Scientist: The target is a phage tail protein from Pseudomonadota, with this sequence: MRVYAQQGDTVDSLCYRHYGRTRGVVEATLELNAGLADLGPILPHGQAVDLPEAPNDQPTISTVKLWD

The starting binder is an antibody Fv: VH: QVQLVQSGAEVKKPGASVKVSCKASGYTFTSYHMNWVRQAPRQGLEWMGMITGRLGLTRYAQKFKDRVTMTRDTSTSTVYMELSSLRSEDTAVYYCARKLRPYTGNNAFAYWGQGTLVTVSS VL: DIVMTQTPLSLSVTPGQPASISCRSSESLLYNDGNTLLYWYLHKPGQPPQLLIYLVSNRASGVPDRFSGSGSGTDFTLKISRVEAEDVGVYYCMQSESNLYTFGGGTKVEIK

A model of the two together, with the target as the first chain:
Amino acid sequence: MRVYAQQGDTVDSLCYRHYGRTRGVVEATLELNAGLADLGPILPHGQAVDLPEAPNDQPTISTVKLWD
Amino acid sequence: QVQLVQSGAEVKKPGASVKVSCKASGYTFTSYHMNWVRQAPRQGLEWMGMITGRLGLTRYAQKFKDRVTMTRDTSTSTVYMELSSLRSEDTAVYYCARKLRPYTGNNAFAYWGQGTLVTVSS
Amino acid sequence: DIVMTQTPLSLSVTPGQPASISCRSSESLLYNDGNTLLYWYLHKPGQPPQLLIYLVSNRASGVPDRFSGSGSGTDFTLKISRVEAEDVGVYYCMQSESNLYTFGGGTKVEIK
Repeated sequence: MRVYAQQGDTVDSLCYRHYGRTRGVVEATLELNAGLADLGPILPHGQAVDLPEAPNDQPTISTVKLWD
Repeated sequence: QVQLVQSGAEVKKPGASVKVSCKASGYTFTSYHMNWVRQAPRQGLEWMGMITGRLGLTRYAQKFKDRVTMTRDTSTSTVYMELSSLRSEDTAVYYCARKLRPYTGNNAFAYWGQGTLVTVSS
Repeated sequence: DIVMTQTPLSLSVTPGQPASISCRSSESLLYNDGNTLLYWYLHKPGQPPQLLIYLVSNRASGVPDRFSGSGSGTDFTLKISRVEAEDVGVYYCMQSESNLYTFGGGTKVEIK
């Protein structure tokens, strides 16, 4: 999904606005958008950002290893 | 030395699927995206999509998004591209390609596999 | 999607003479870091494509200085100052500004 930075956005604020969290999604967003980190901490107004699908929508977190 | 070694040529019938592999060596596999580009006979180069090295995130060209799946296996440093519902127009040479630099806005494809010919014929 | 239009479709060049290839994009390729995200590749018969030029004008490692790239915004040119037999193949421009990368249609260069 493509979104555009608002004035004053960071990757963190953009991710929080879309996902409701930053943990895990900021890293995914930076990996998916090569060069985004080079724009500095505050994104230029109108910067296009492709957001990944939420990584934890799938039951891939291996917390089950705590049980036999 | 960076090397990308692809699986061998394939002959498929319409409606089948093909899965092409690309084994990488000579660099830190998880630091780089892998791209897939094809060329059909008498056609130009066509970017199909890419998969990220660390998290395995994918981005697909709109033309292929319903039929292509890219995966990777970090333990073998191998990327896979699977194209389903094959048609005769999918006859092409398929290339894997790696960026020159890992995380910058410079998206030059500096390293290429040898190519895999996929022939789709009835 | 950003459309990349190359002209001409083919060139037949006498050895030692210059060649010029044009690439036009439907949108500006300028990225917010100040770089213009335009690349050139050569696809020789029987070989994988090879990178010639990155970010408009930077020659890739091992590319002879007879190759040069220029342009800005939406208008770009690849020049070969003296075409040699080894330069035969199809030349492609590519953009990466849109994150859905697109190639031009290609320009075939032949020796006459």

Where do they meet?

Colleague: Every structure and binding effect here is a computer prediction, not a measurement. Numbering is sequential along each chain, with H: and L: marking the antibody's heavy and light chains; target residues have no prefix.

CDR-H2 lies against a target helix bearing E27, A28, E31 and L32, with hydrogen bonds clustered around E31. CDR-H3 meets the backbone of G35, CDR-L1 covers L39 and P44, and CDR-L3 reaches R2.

Scientist: Taking that as the working design, what does L:S98D do? This CDR-L3 serine has a backbone hydrogen bond to R2.

Colleague: It ranks about the same and is not kept. Aspartate makes the same backbone bond but forms no salt bridge with R2, so its charge seems to add little.

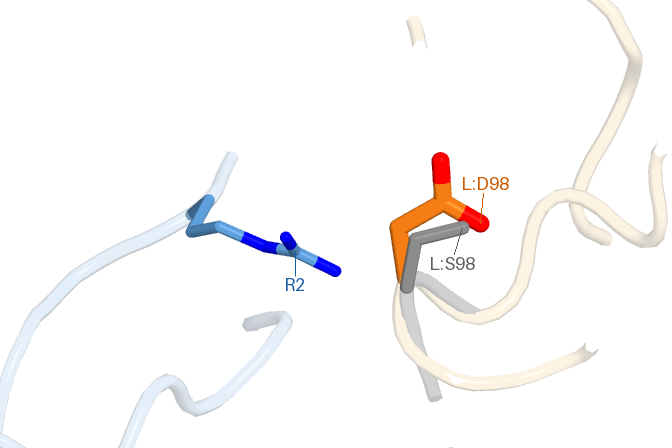
L:S98D beside target R2, with the old side chain gray, the new one orange and target residues blue. Dashes in these pictures mark polar contacts in a single prediction; only those that persist from model to model count as bonds in the text.

Scientist: In CDR-H2, H:R54 bonds to E31 through its backbone. What about H:R54F?

Colleague: Predicted binding is essentially unchanged, and arginine stays. Phenylalanine preserves the bond, which probably explains why such a different side chain is tolerated.

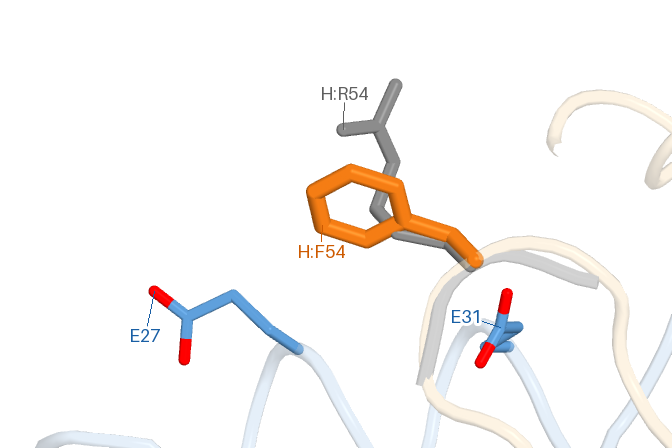
H:R54F with target E27 and E31.

Scientist: And H:L55K+H:G105R+L:S98D? H:L55 rests on E27, A28 and E31, with a backbone bond to E31. H:G105 in CDR-H3 grazes A34, G35 and D38, and L:S98 bonds to R2.

Colleague: That combination is predicted to bind far worse and is dropped. No reliable pose emerges. Since L:S98D was neutral alone, suspicion falls on the heavy-chain mutations, both introducing long, positive side chains, but their effects cannot be separated.

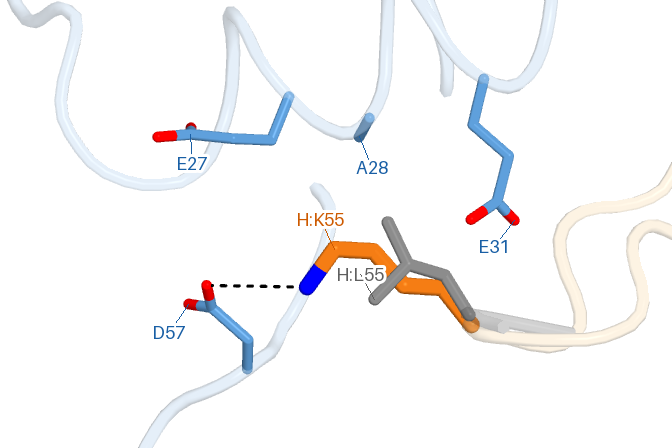
H:L55K with target E27, A28, E31 and D57.

Scientist: H:L57 in CDR-H2 sits against A28 and L32. How does H:L57I fare?

Colleague: It comes out roughly level, so leucine remains. The pose shifts, and isoleucine touches A28 but not L32. H:H33 and H:M50 pick up L32, while hydrogen bonds to the backbones of L32 and G35 disappear. The gains and losses may cancel.

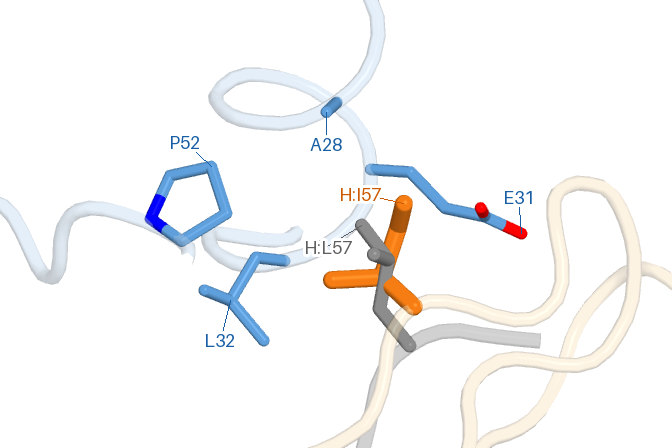
H:L57I among target A28, E31, L32 and P52.

Scientist: In the same loop, H:T52 hydrogen-bonds to E31 and nestles against E31 and L32. What happens with H:T52Y?

Colleague: The modelled interaction gets much weaker, and threonine stays. The antibody cannot be placed with confidence. A tyrosine ring is probably too large for this spot, and its hydroxyl would lie far from where threonine's meets E31.

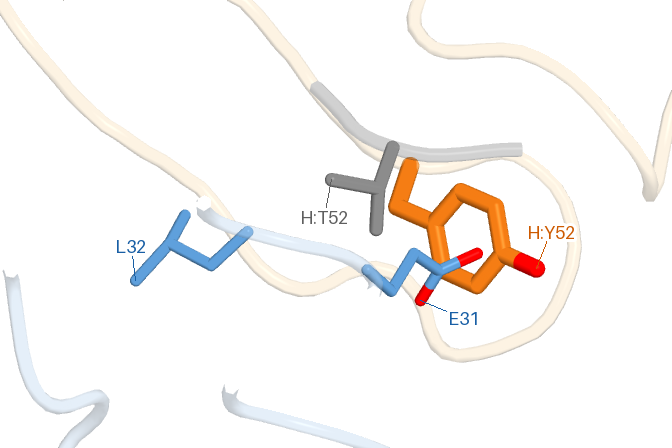
H:T52Y overlaid on the earlier pose, with target E31 and L32.

Scientist: What of H:L57E+H:T104R+L:N99Y? H:L57 contacts A28 and L32, H:T104 in CDR-H3 skims A34, G35 and D38, and L:N99 in CDR-L3 just reaches N33 and D50.

Colleague: This trial ranks far worse, and none of it is retained. There is no trustworthy pose to inspect. Burying glutamate against nonpolar A28 and L32 could be costly, though either of the other mutations could also be responsible.

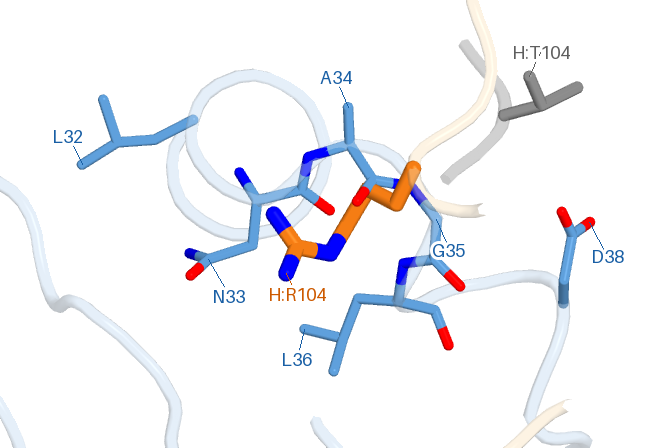
H:T104R overlaid on the earlier pose, near target A34, G35 and D38.

Scientist: Within CDR-L3, consider L:E97L+L:N99F+L:L100P. L:N99 lightly touches N33 and D50, while the other two have no consistent target contact.

Colleague: Together they are predicted to bind better, and all three enter the working design. L:F99 lies against L32 and D50, while L:L97 and L:P100 make no steady contact. H:R59 loses its salt bridge with D50 and moves its hydrogen bond from the backbone of L32 to that of L51. Covering L32 with a ring may help, as may a change in loop shape, but the credit belongs to the set.

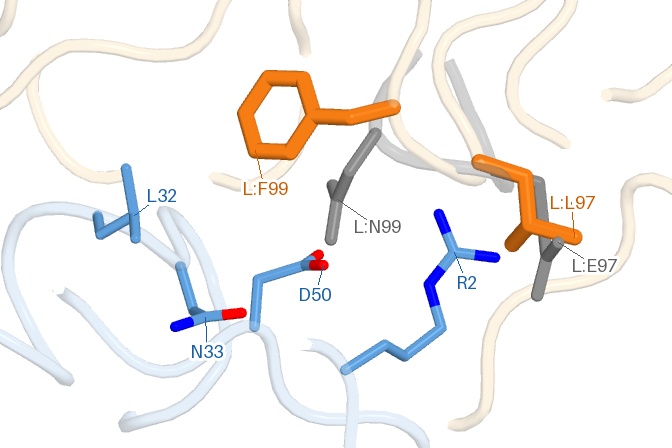
L:N99F and L:E97L with target R2, L32, N33 and D50.

Scientist: H:R54 now leans on E27 and forms a salt bridge with it, besides its backbone bond to E31. Does H:R54H matter?

Colleague: The ranking hardly moves, so arginine is retained. Histidine gives up E27 and keeps the bond to E31, suggesting that the salt bridge contributes little.

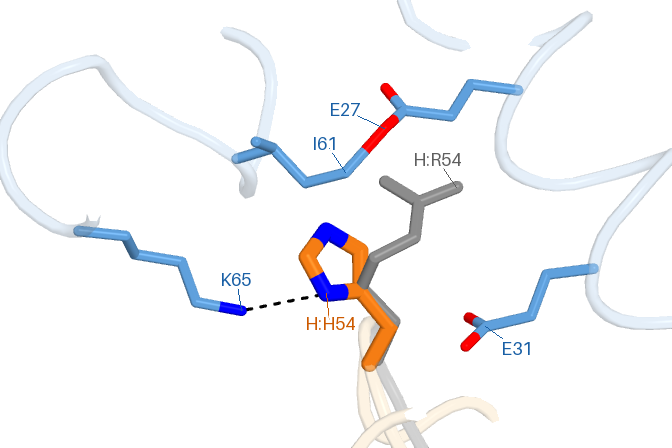
H:R54H near target E27 and E31, with the old binder overlaid on the new pose.

Scientist: L:D33 in CDR-L1 only brushes L39. What does L:D33G do?

Colleague: It is predicted to bind far worse, and aspartate stays. No dependable pose is found, and that faint contact does not explain the loss. Glycine might loosen the loop that holds L:Y31 and L:N32 against the target.

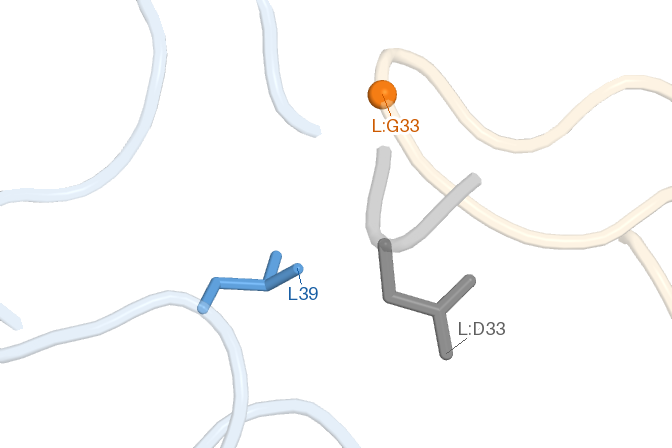
L:D33G overlaid on the earlier pose, beside target L39.

Scientist: Back in CDR-H2, H:R59 lies along L32 and hydrogen-bonds to the backbone of L51. How about H:R59T?

Colleague: The modelled interaction becomes far weaker, so the mutation is discarded. Its pose is uncertain, but threonine is presumably too short to both cover L32 and reach L51.

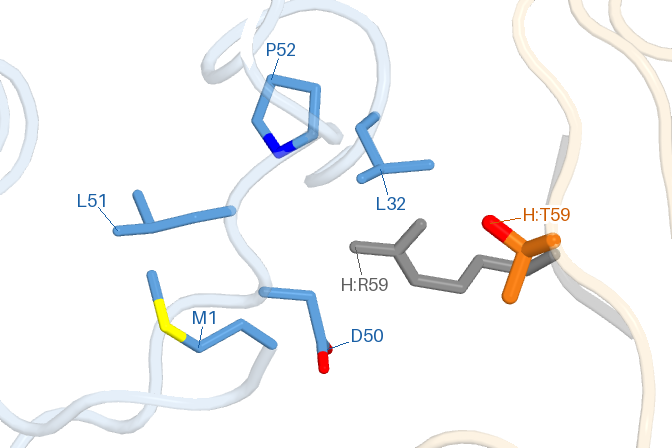
H:R59T overlaid on the earlier pose, near target L32, D50 and L51.

Scientist: And H:K99W, in CDR-H3? The lysine makes only glancing contact with A34.

Colleague: That ranks worse, and lysine remains. Tryptophan does settle against A34, but H:Y103 loses its backbone bond with G35, and H:R59 leaves L32 and L51 for D50. The bulky ring seems to gain a local contact by disturbing more useful ones.

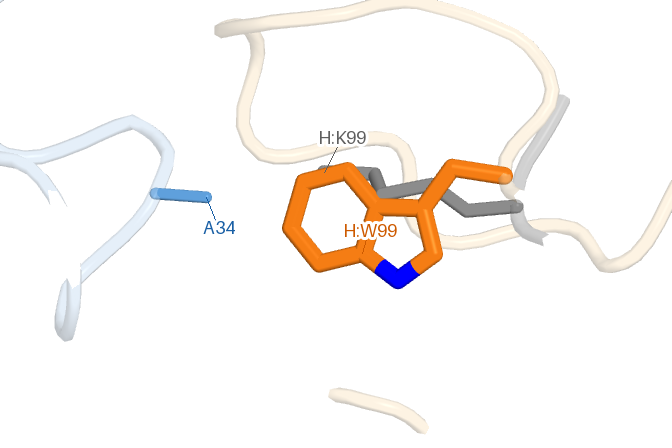
H:K99W beside target A34.

Scientist: L:F99 rests on L32 and D50. What follows from L:F99K?

Colleague: There is no clear change in predicted binding, and phenylalanine stays. Lysine forms a salt bridge with D50, hydrogen-bonds to the backbone of L32, and bonds to R2 through its own backbone. These polar contacts apparently substitute for the ring's packing.

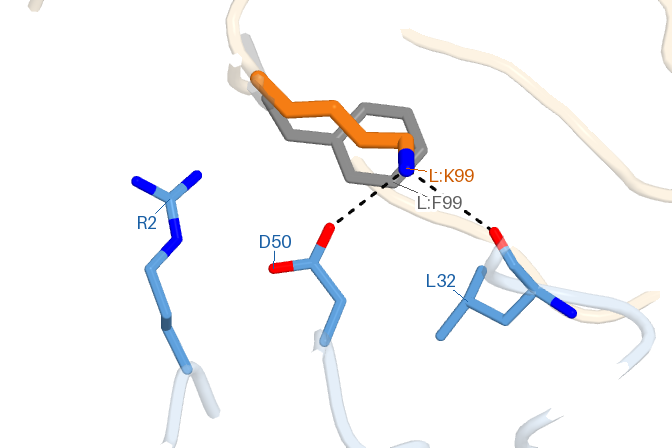
L:F99K with target R2, L32 and D50.

Scientist: In the working design, H:L57 touches A28 and P52. What does H:L57V give?

Colleague: The modelled interaction gets stronger, and valine is carried forward. It contacts A28 and L32, and H:M50 also closes onto L32. A smaller nonpolar residue may let the loop fit the helix more snugly. Isoleucine branches similarly yet gave no gain, which points to size, although that trial had the original CDR-L3.

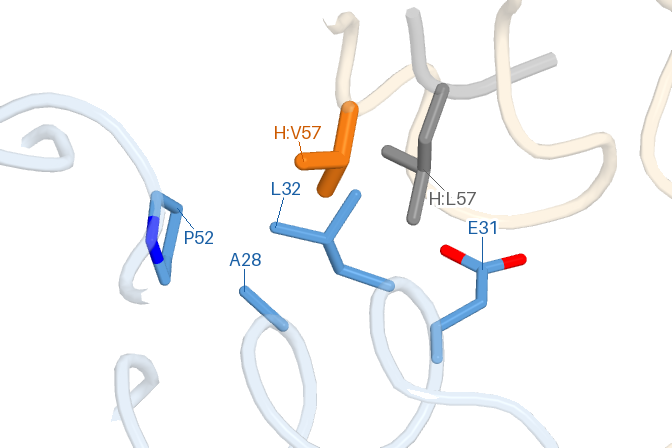
H:L57V among target A28, E31, L32 and P52.

Scientist: H:G105 sits at the edge of contact with A34 and G35. What about H:G105A?

Colleague: Alanine ranks better and joins the working design. It touches the same residues just as lightly, so the contacts do not explain the gain. It may steady CDR-H3, since alanine allows fewer backbone shapes than glycine.

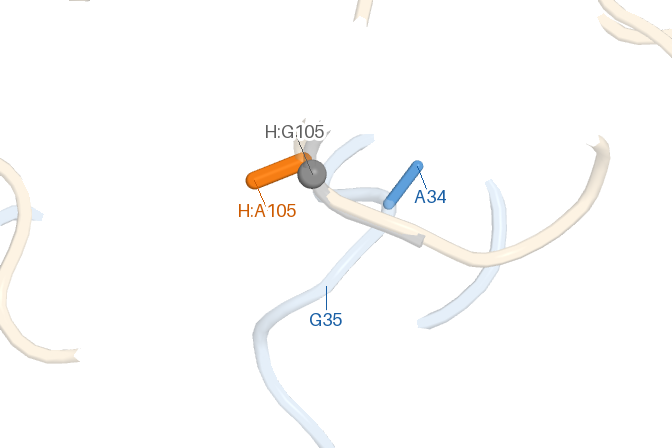
H:G105A beside target A34 and G35.

Scientist: H:R54 currently makes just its backbone bond to E31. How does H:R54P compare?

Colleague: It is predicted to bind worse and is left out. Proline touches E31, but the hydrogen bond is gone, and H:M50 and H:V57 both lose L32. Proline has no backbone NH to donate, which would explain why it hurts where phenylalanine and histidine did not.

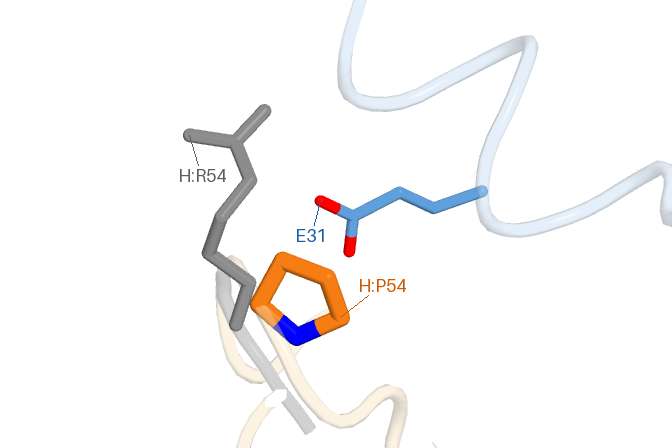
H:R54P beside target E31, with the old binder overlaid on the new pose.

Scientist: Take H:V57L+H:A105Y+L:L97M. H:V57 contacts A28 and L32, H:A105 grazes A34 and G35, and L:L97 now has a backbone bond to R2.

Colleague: The set ranks far worse, leaving the working design unchanged. Tyrosine spreads over N33, A34, G35 and L36 and makes a backbone bond with A34. However, H:L57 keeps only A28, and L:M97 loses the bond to R2. Undoing the valine plausibly contributes, but no single mutation is isolated. A broader footprint evidently does not guarantee better predicted binding.

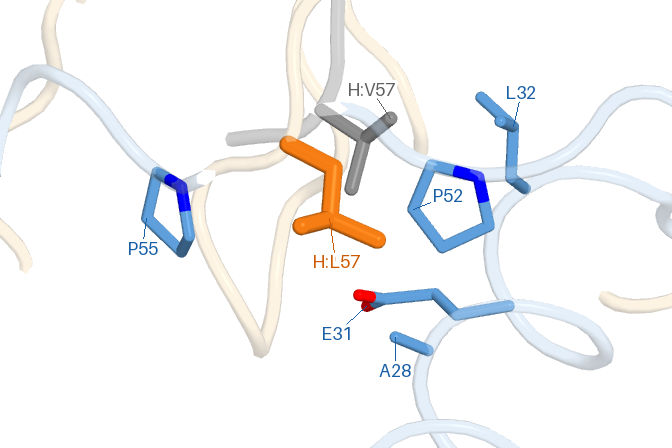
H:V57L near target A28, E31, L32 and P52.

Scientist: What about H:T52M+H:Y103R+L:N32V? H:T52 touches and hydrogen-bonds to E31, and H:Y103 pairs backbone to backbone with G35. L:N32 in CDR-L1 lies on L39 and P44 and bonds to Q47.

Colleague: The modelled interaction gets much weaker, and these are dropped too. The pose shifts. Methionine contacts A28, E31 and L32 without threonine's hydrogen bond, arginine scarcely reaches A34, and valine keeps only L39. E31 also loses its bonds to the backbones of H:R54 and H:L55. New contacts, including a salt bridge from H:R54 to E31, apparently cannot replace the original network, though the blame cannot be divided among the mutations.

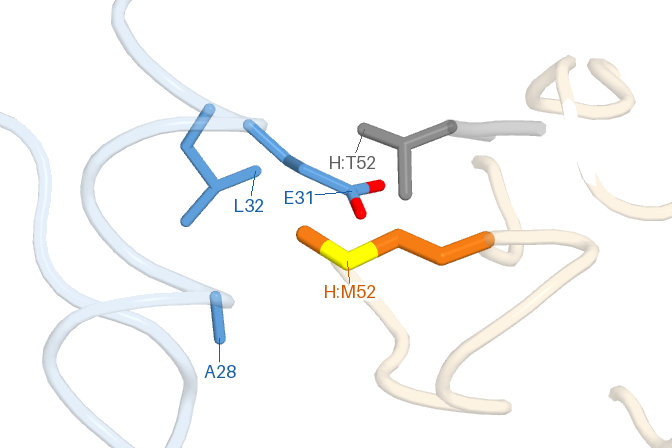
H:T52M with target A28, E31 and L32.

Scientist: Which design is best overall?

Colleague: The one carrying H:L57V+H:G105A+L:E97L+L:N99F+L:L100P. It ranks far better than the start, and its predicted interface is moderately confident. Its sequence is: VH: QVQLVQSGAEVKKPGASVKVSCKASGYTFTSYHMNWVRQAPRQGLEWMGMITGRLGVTRYAQKFKDRVTMTRDTSTSTVYMELSSLRSEDTAVYYCARKLRPYTANNAFAYWGQGTLVTVSS VL: DIVMTQTPLSLSVTPGQPASISCRSSESLLYNDGNTLLYWYLHKPGQPPQLLIYLVSNRASGVPDRFSGSGSGTDFTLKISRVEAEDVGVYYCMQSLSFPYTFGGGTKVEIK

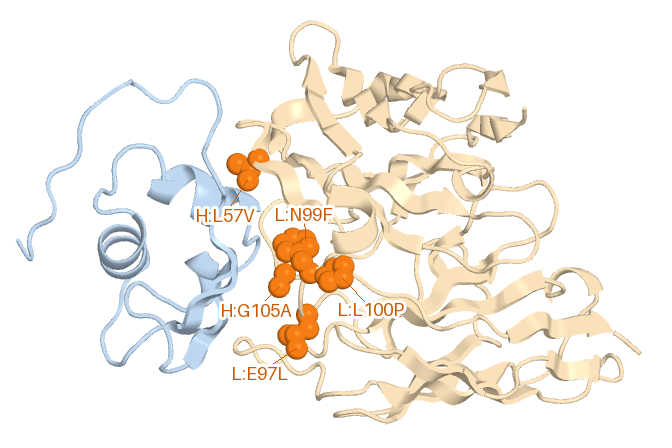
The whole final complex, with the target pale blue, the binder pale orange and side chains that differ from the start as orange spheres.

Scientist: So what does this target want from a binder?

Colleague: The predictions favor hydrogen bonds around E31 and compact nonpolar packing on A28 and L32. For E31, that means H:H33, a small hydroxyl-bearing residue at H:52, and available backbone NH groups at H:54 and H:55. For the nonpolar patch, they favor valine at H:57 alongside H:M50 and H:L55, with a long arginine at H:59 reaching across L32 to L51. L:99 accepts either phenylalanine or lysine near L32 and D50.

Around that core, the best model keeps the backbone of H:Y103 on G35, L:Y31 on L39, and L:N32 on L39, P44 and Q47, with a framework salt bridge from H:K65 to E53. Alanine at H:105 and aspartate at L:33 are both favored over glycine despite barely meeting the target. The predictions argue against large rings at H:52 or H:99, proline at H:54, and shortening H:59 to threonine.